The binder covers a stretch of β-strands and adjoining loops on a bacterial ubiquitin Mut7-C domain-containing protein. This surface offers a tryptophan, a methionine, a valine and a phenylalanine, with charged residues nearby. The binder is a nanobody (VHH), numbered sequentially along its chain and not by an antibody scheme. All structures and binding changes here are computed, not measured.

Target sequence: MVKVKLHLHLARFGEMGNKEFTINYEENMTLESLLKKLRIPKEEVGMFVVNGRWQDKNYIILDKDSIEIFPVYLGG

Starting binder: QVQLVETGGGLVQAGGSLRLSCAASGSISSIEFIGWFRQAPGKEREFVATINSDTGVLYYADSVKGRFTISRDNGKNMVYLQMHSLKPEDTAIYYCAALGKPESDTSERPQYWGQGTQVTVSS

The two are predicted to dock like this:
């Protein structure tokens, strides 16, 4: 199982509208492919944090990963 | 090639304020994001706040929004985390961290981490 947390207005793309949820582990799934699965437009994503560290869209998700997704415009 | 040194941690009462500082040196022009993460005892490290160095866009974790302010001093290569309304759950080691620019569309970005500074919030 992989944990996912969607920050701020990205939460509207969550499972049942929830900002925190889990998904099944899939071999060779990247953060970019996760966005497609969740129907999150890539243009709305500012950065990814996985297990407390920044990661790029090409990161291959591992079982039991904790993923946080942040939007582009958080305010200033 | 980037060095990060945190200062400003300490013991503070709940409701209090504290300012953390991060001095960045080395290949600073290669940094895209710089900011703060924290790790409480027995918990996973979590994102706190960051600045995009090129655009100035600020990012905050939900748990600190409205209480913490991240800022940068352009002339000193300093990044600050101003913390207000501190709670016992803010107790953690706070790490300054930087994410470098990619060398190509397929290369992974370098990450740089400081040694951490302890923040303890007493009830």

At the start, binder residues F33, F37, T50, A97, L99 and Q111 surround target W54, while binder F47 and Y59 lie against target M47 and F70. Each mutant is made from the best design so far, called the reference, and compared with it. Residues below belong to the binder unless marked as the target's.

D105E lengthens an acidic CDR3 side chain that has no lasting contact with the target. The predicted binding call for D105E is essentially no change, and the reference stays. E105 also makes no steady contact, which probably explains why the extra methylene matters little here.

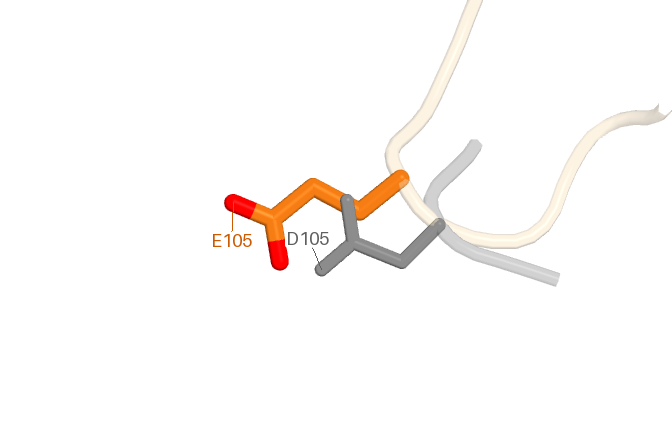
Close-up of D105E, with the old side chain gray and the new one orange; target residues, blue in close-ups, are too distant to be drawn here. The close-ups each come from a single predicted structure, whose polar contacts are dashed; some don't hold up in repeat predictions, and the text doesn't count them.

L58S puts a small polar residue in place of a CDR2 leucine that grazes target L74. The L58S form is predicted to grip the target about as tightly, and is not kept. S58 has no stable partner, while neighbouring Y59 gains a hydrogen bond to the backbone of target V72. These small changes may offset each other.

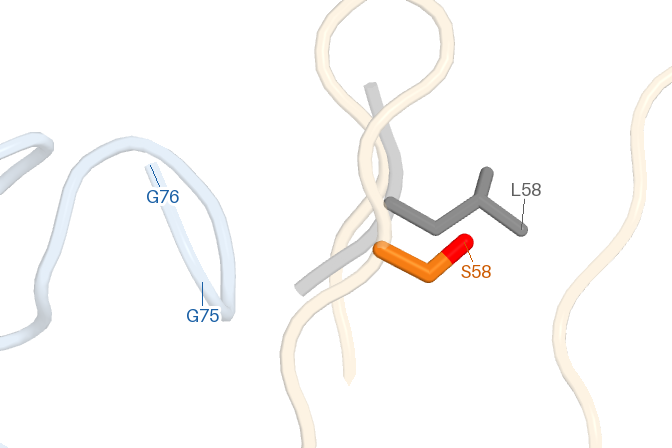
L58S, shown with target G75 and G76.

G35Q+S107F enlarges two small residues: G35 in CDR1, which brushes target W54, and S107 in CDR3, which just reaches target D56. Against the target, this variant is predicted to perform far worse than the reference, and is dropped. No reliable bound arrangement emerges. Glutamine may crowd target W54, but either mutation could be responsible.

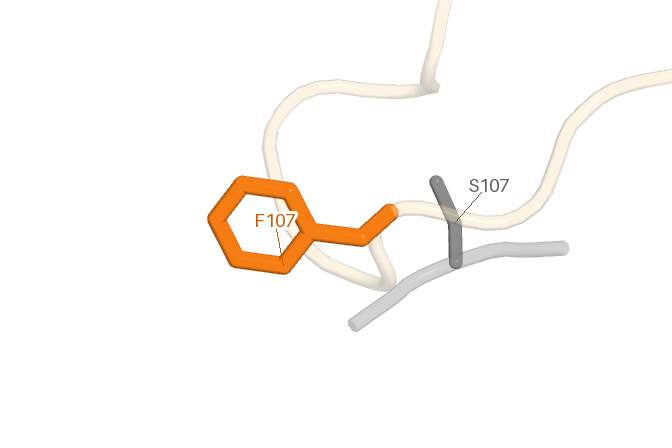
S107F overlaid on the earlier design's pose, with no target residue near enough to draw.

V57Y places an aromatic ring in CDR2, where valine makes only glancing contact with target V72. Introduced into the binder, V57Y gives an improved predicted affinity, and this mutant becomes the reference. Y57 rests against target Y73 and hydrogen bonds to its backbone. The broad ring probably covers this loop better than the short valine can.

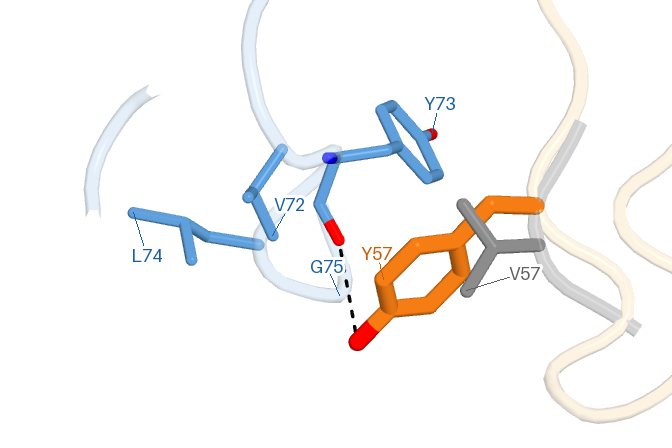
V57Y, shown with target V72, Y73, L74 and G75.

A97Y+Q111D changes two CDR3 residues that lie against target W54, with Q111 also hydrogen bonding to its backbone. Placed in the reference, the pair shifts predicted binding very unfavorably and is discarded. The mutant cannot be positioned with confidence. Tyrosine may overfill the space beside the indole, and aspartate may be unable to replace the glutamine's hydrogen bond.

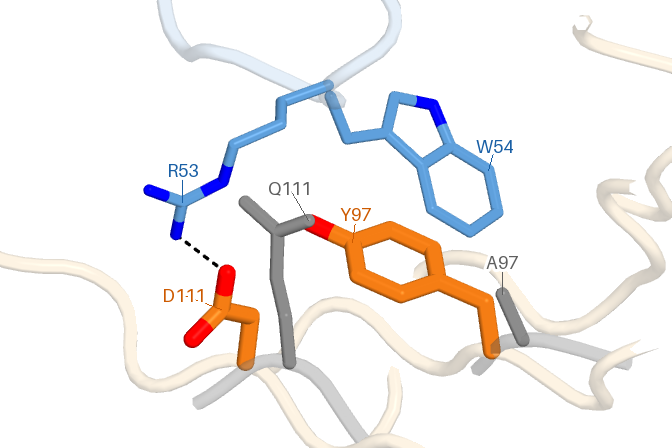
A97Y+Q111D, shown with target R53 and W54.

Y57W+L99V enlarges the ring that meets target Y73 and shortens a CDR3 leucine that touches target W54. The computed binding call is a loss, so the reference stands. W57 spreads over target V72, Y73 and L74 without the backbone hydrogen bond, and V99 still reaches target W54. The cost could come from the ring swap or from a looser fit of the smaller valine.

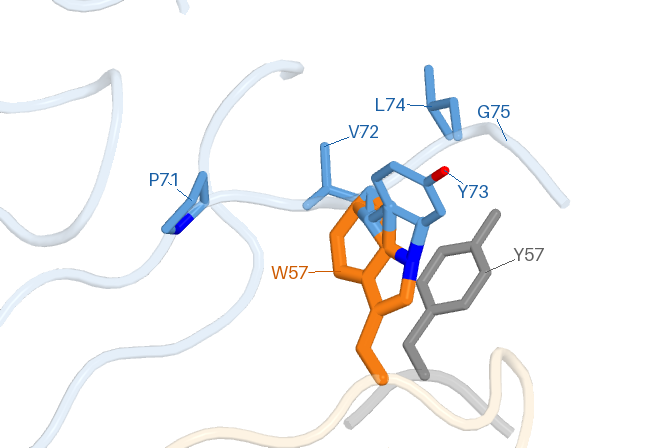
Y57W, shown with the target stretch from P71 to G75.

Y57I substitutes a branched aliphatic side chain for the tyrosine that contacts target Y73 and bonds to its backbone. The Y57I form is expected to grip less tightly, and Y57 stays. I57 still touches target Y73, but the hydrogen bond is gone, as is a contact between F37 and target R53. Like valine, isoleucine seems to offer this loop too little flat surface.

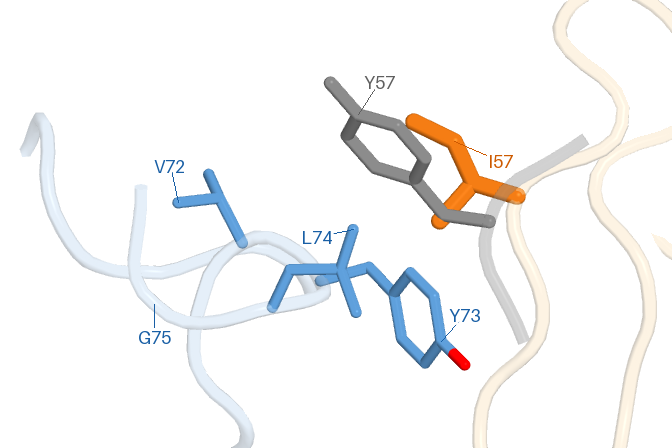
Y57I, shown with target V72, Y73, L74 and G75.

G35N+T50D alters G35, which has no steady contact in this reference, and T50 in CDR2, which sits against target M47. This variant performs far worse than the reference in the prediction and is set aside. There is no trustworthy pose to inspect. A carboxylate beside methionine would be costly to bury, and asparagine may not fit where glycine was.

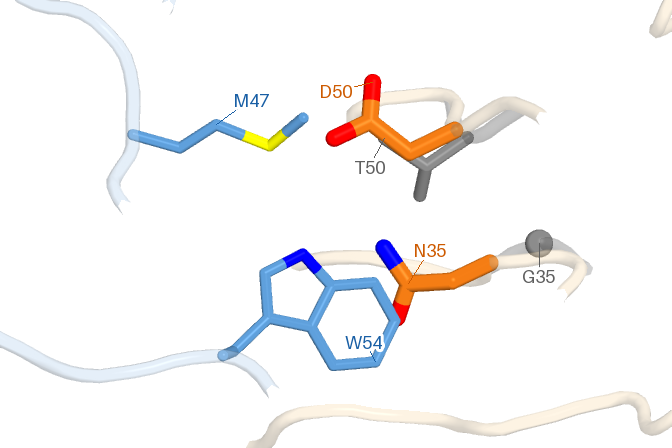
G35N+T50D overlaid on the earlier design's pose, with target M47 and W54.

Q111W replaces the glutamine that both leans on target W54 and hydrogen bonds to its backbone. Introduced alone, it gives a severely compromised predicted affinity and is not kept. The binder has no dependable placement on the target. The likely reading is that this site needs a slim polar side chain able to reach the backbone, a job that a bulky indole does poorly.

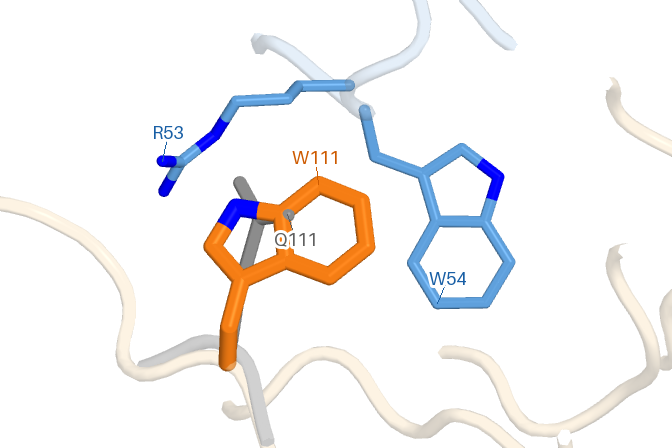
Q111W, shown with target R53 and W54.

I28V+D105E trims a CDR1 isoleucine and lengthens the CDR3 aspartate, neither of which is in steady contact with the target. Placed in the reference, the pair shifts predicted binding favorably, and both mutations are carried forward. Neither new residue engages the target, so the contacts do not explain the gain. D105E alone was neutral in the starting binder, which hints at I28V or the combination, but I28V is not tested alone.

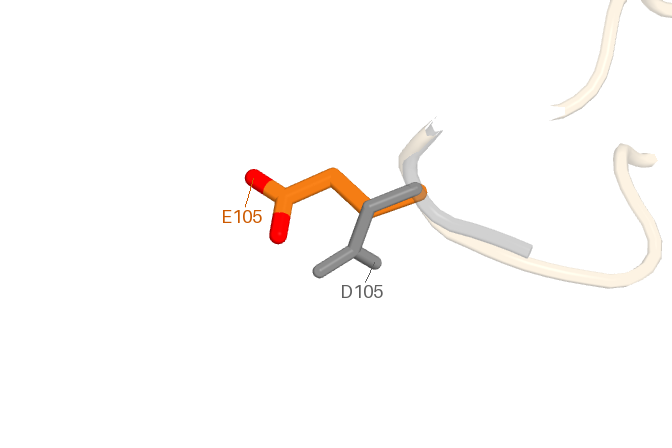
D105E with the earlier binder overlaid on the mutant's pose, and no target residue near enough to draw.

G100P+P110T adds a proline at one CDR3 position and removes one at another, both without lasting target contact. The predicted binding call is a gain, and this mutant becomes the reference. P100 and T110 also stay off the target, but E105 now forms a salt bridge with target K57, and Q111 reaches target R53. Y57 shows its hydrogen bond to target Y73. R109 loses its packing and backbone hydrogen bond with target D56 while keeping the salt bridge. Since proline restricts the backbone, the pair probably acts by reshaping CDR3.

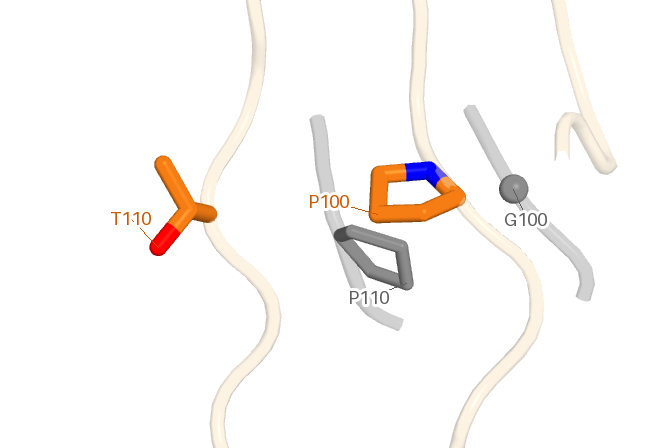
G100P+P110T, with no target residue near enough to draw.

A97I+Q111A enlarges the alanine beside target W54 and truncates the glutamine that touches target R53 and W54. This form of the binder is predicted to grip far less tightly and is dropped. No convincing complex is found. Alanine cannot make the glutamine's side-chain hydrogen bond, and isoleucine may crowd the indole, though their shares cannot be separated.

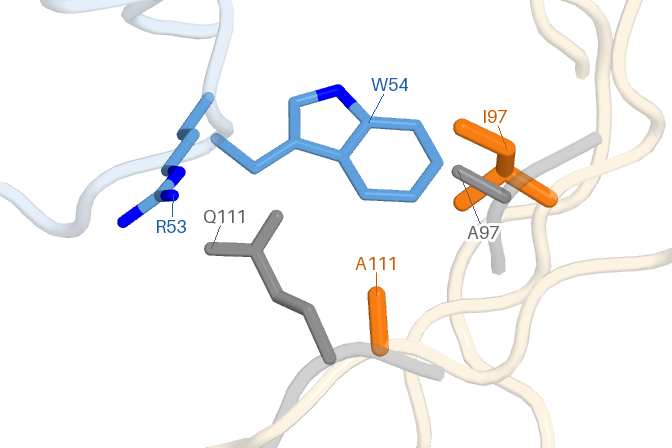
A97I+Q111A, shown with target R53 and W54.

G35E+Y57I puts an acid at the glycine that skims target W54 and removes the ring that lies on target Y73. Against the target, the variant is computed to perform far worse than the reference, which stays. Its binding mode is too uncertain to read. Y57I alone cost less in an earlier reference, suggesting that glutamate adds a penalty through bulk or charge near target W54.

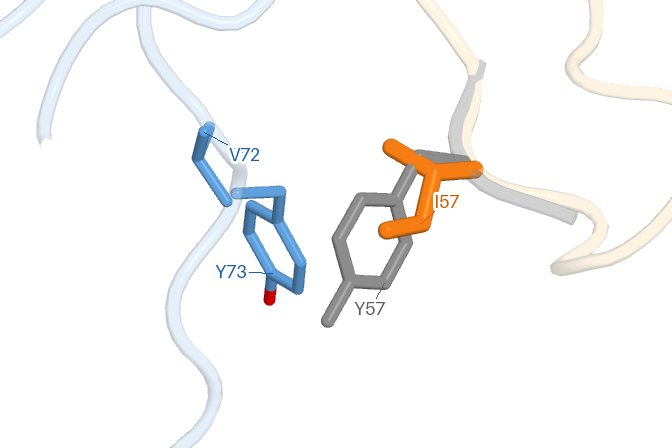
Y57I overlaid on the earlier design's pose, with target V72 and Y73.

A97M+A98I enlarges adjacent CDR3 alanines, the first resting on target W54 and the second only grazing it. Together they give a heavily compromised modelled affinity and are not kept. M97 and I98 meet target W54 much as the alanines did, and T50 gains packing and a hydrogen bond there, but Y57 loses its bond to target Y73. The added bulk may shift how the binder sits, although the contacts hardly account for so large a loss.

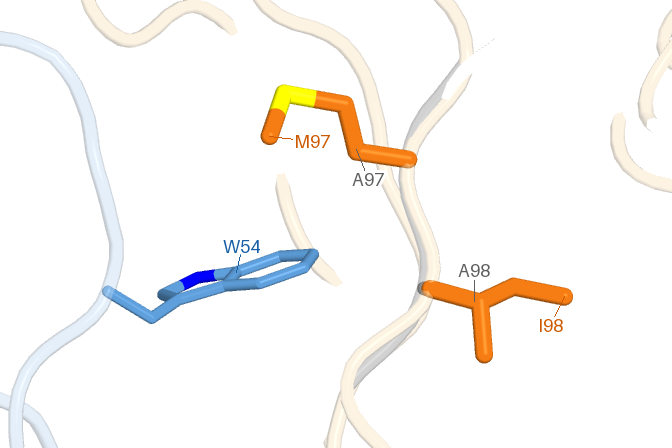
A97M+A98I, shown with target W54.

F33W+L99I enlarges the CDR1 ring that spans target M47 and W54, and moves the branch point of the leucine next to target W54. Placed in the reference, the pair shifts predicted binding sharply for the worse and is discarded. Both new residues keep the old partners, yet the Y57 hydrogen bond to target Y73 and the E105 salt bridge to target K57 disappear. Altered shapes at the centre may disturb the edges of the interface.

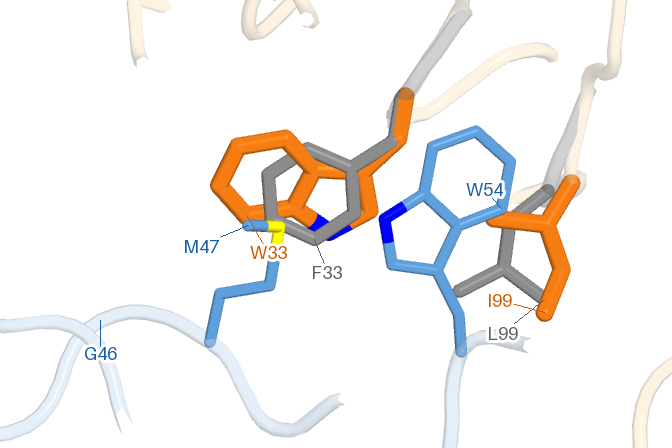
F33W+L99I, shown with target G46, M47 and W54.

Y57H+R109W shrinks the ring on target Y73 and replaces the CDR3 arginine that pairs with target D56. The computed binding call is a loss, and the reference is unchanged. H57 touches target Y73 without the backbone hydrogen bond. W109 lies against target Q55 and D56 and hydrogen bonds to the latter, while T50 gains contact with target W54. The salt bridges from positions 109 and 105 are gone, so weaker charge pairing, the smaller ring or both may be responsible.

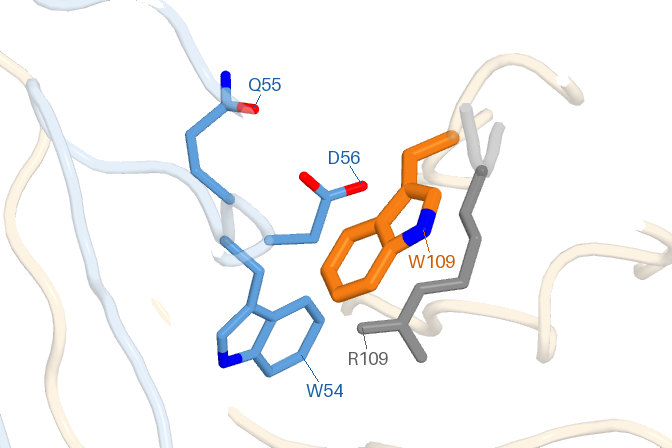
R109W, shown with target W54, Q55 and D56.

Y57W, now on its own, replaces the tyrosine that rests on target Y73 and bonds to its backbone. The Y57W form is predicted to grip about as tightly, so the reference keeps Y57. W57 contacts target Y73 without the hydrogen bond, suggesting that a large ring can make up for it. This also points to L99V as the likelier cause of the Y57W+L99V loss, though the reference has changed since.

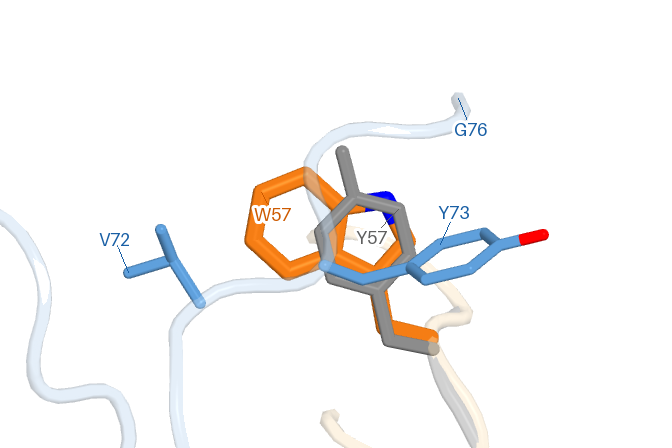
Y57W, shown with target V72, Y73 and G76.

The best design overall carries I28V+V57Y+G100P+D105E+P110T. It is predicted to bind far better than the starting binder, with moderate confidence in the modelled interface.

Final binder: QVQLVETGGGLVQAGGSLRLSCAASGSVSSIEFIGWFRQAPGKEREFVATINSDTGYLYYADSVKGRFTISRDNGKNMVYLQMHSLKPEDTAIYYCAALPKPESETSERTQYWGQGTQVTVSS

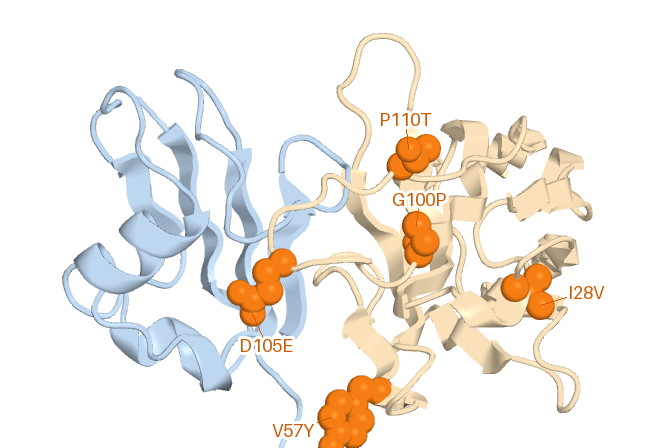
The whole final complex, with the target pale blue, the binder pale orange and the side chains that differ from the start as orange spheres.

The predictions favor a binder that fits closely around target W54, using aromatic F33 and F37, small A97, aliphatic L99 and a glutamine at 111 that reaches the target backbone. Alongside, F47, T50 and Y59 cover the hydrophobic patch of target M47, V49 and F70. Position 57 does best with a large aromatic side chain, tyrosine or tryptophan, against target Y73. Complementary charges complete the interface: D62 with target K5 and K19, E105 with target K57, and R109 with target D56. Changes at non-contacting loop positions, such as P100 together with T110, can also help.

The predictions disfavor tryptophan at 111 and branched aliphatic residues at 57. On the weaker evidence of paired mutations, they also argue against enlarging G35 or A97, reshaping F33 and L99, placing an acid at 50 or giving up the charge at 109. Above all, they favor leaving the space around target W54 free of extra bulk and charge.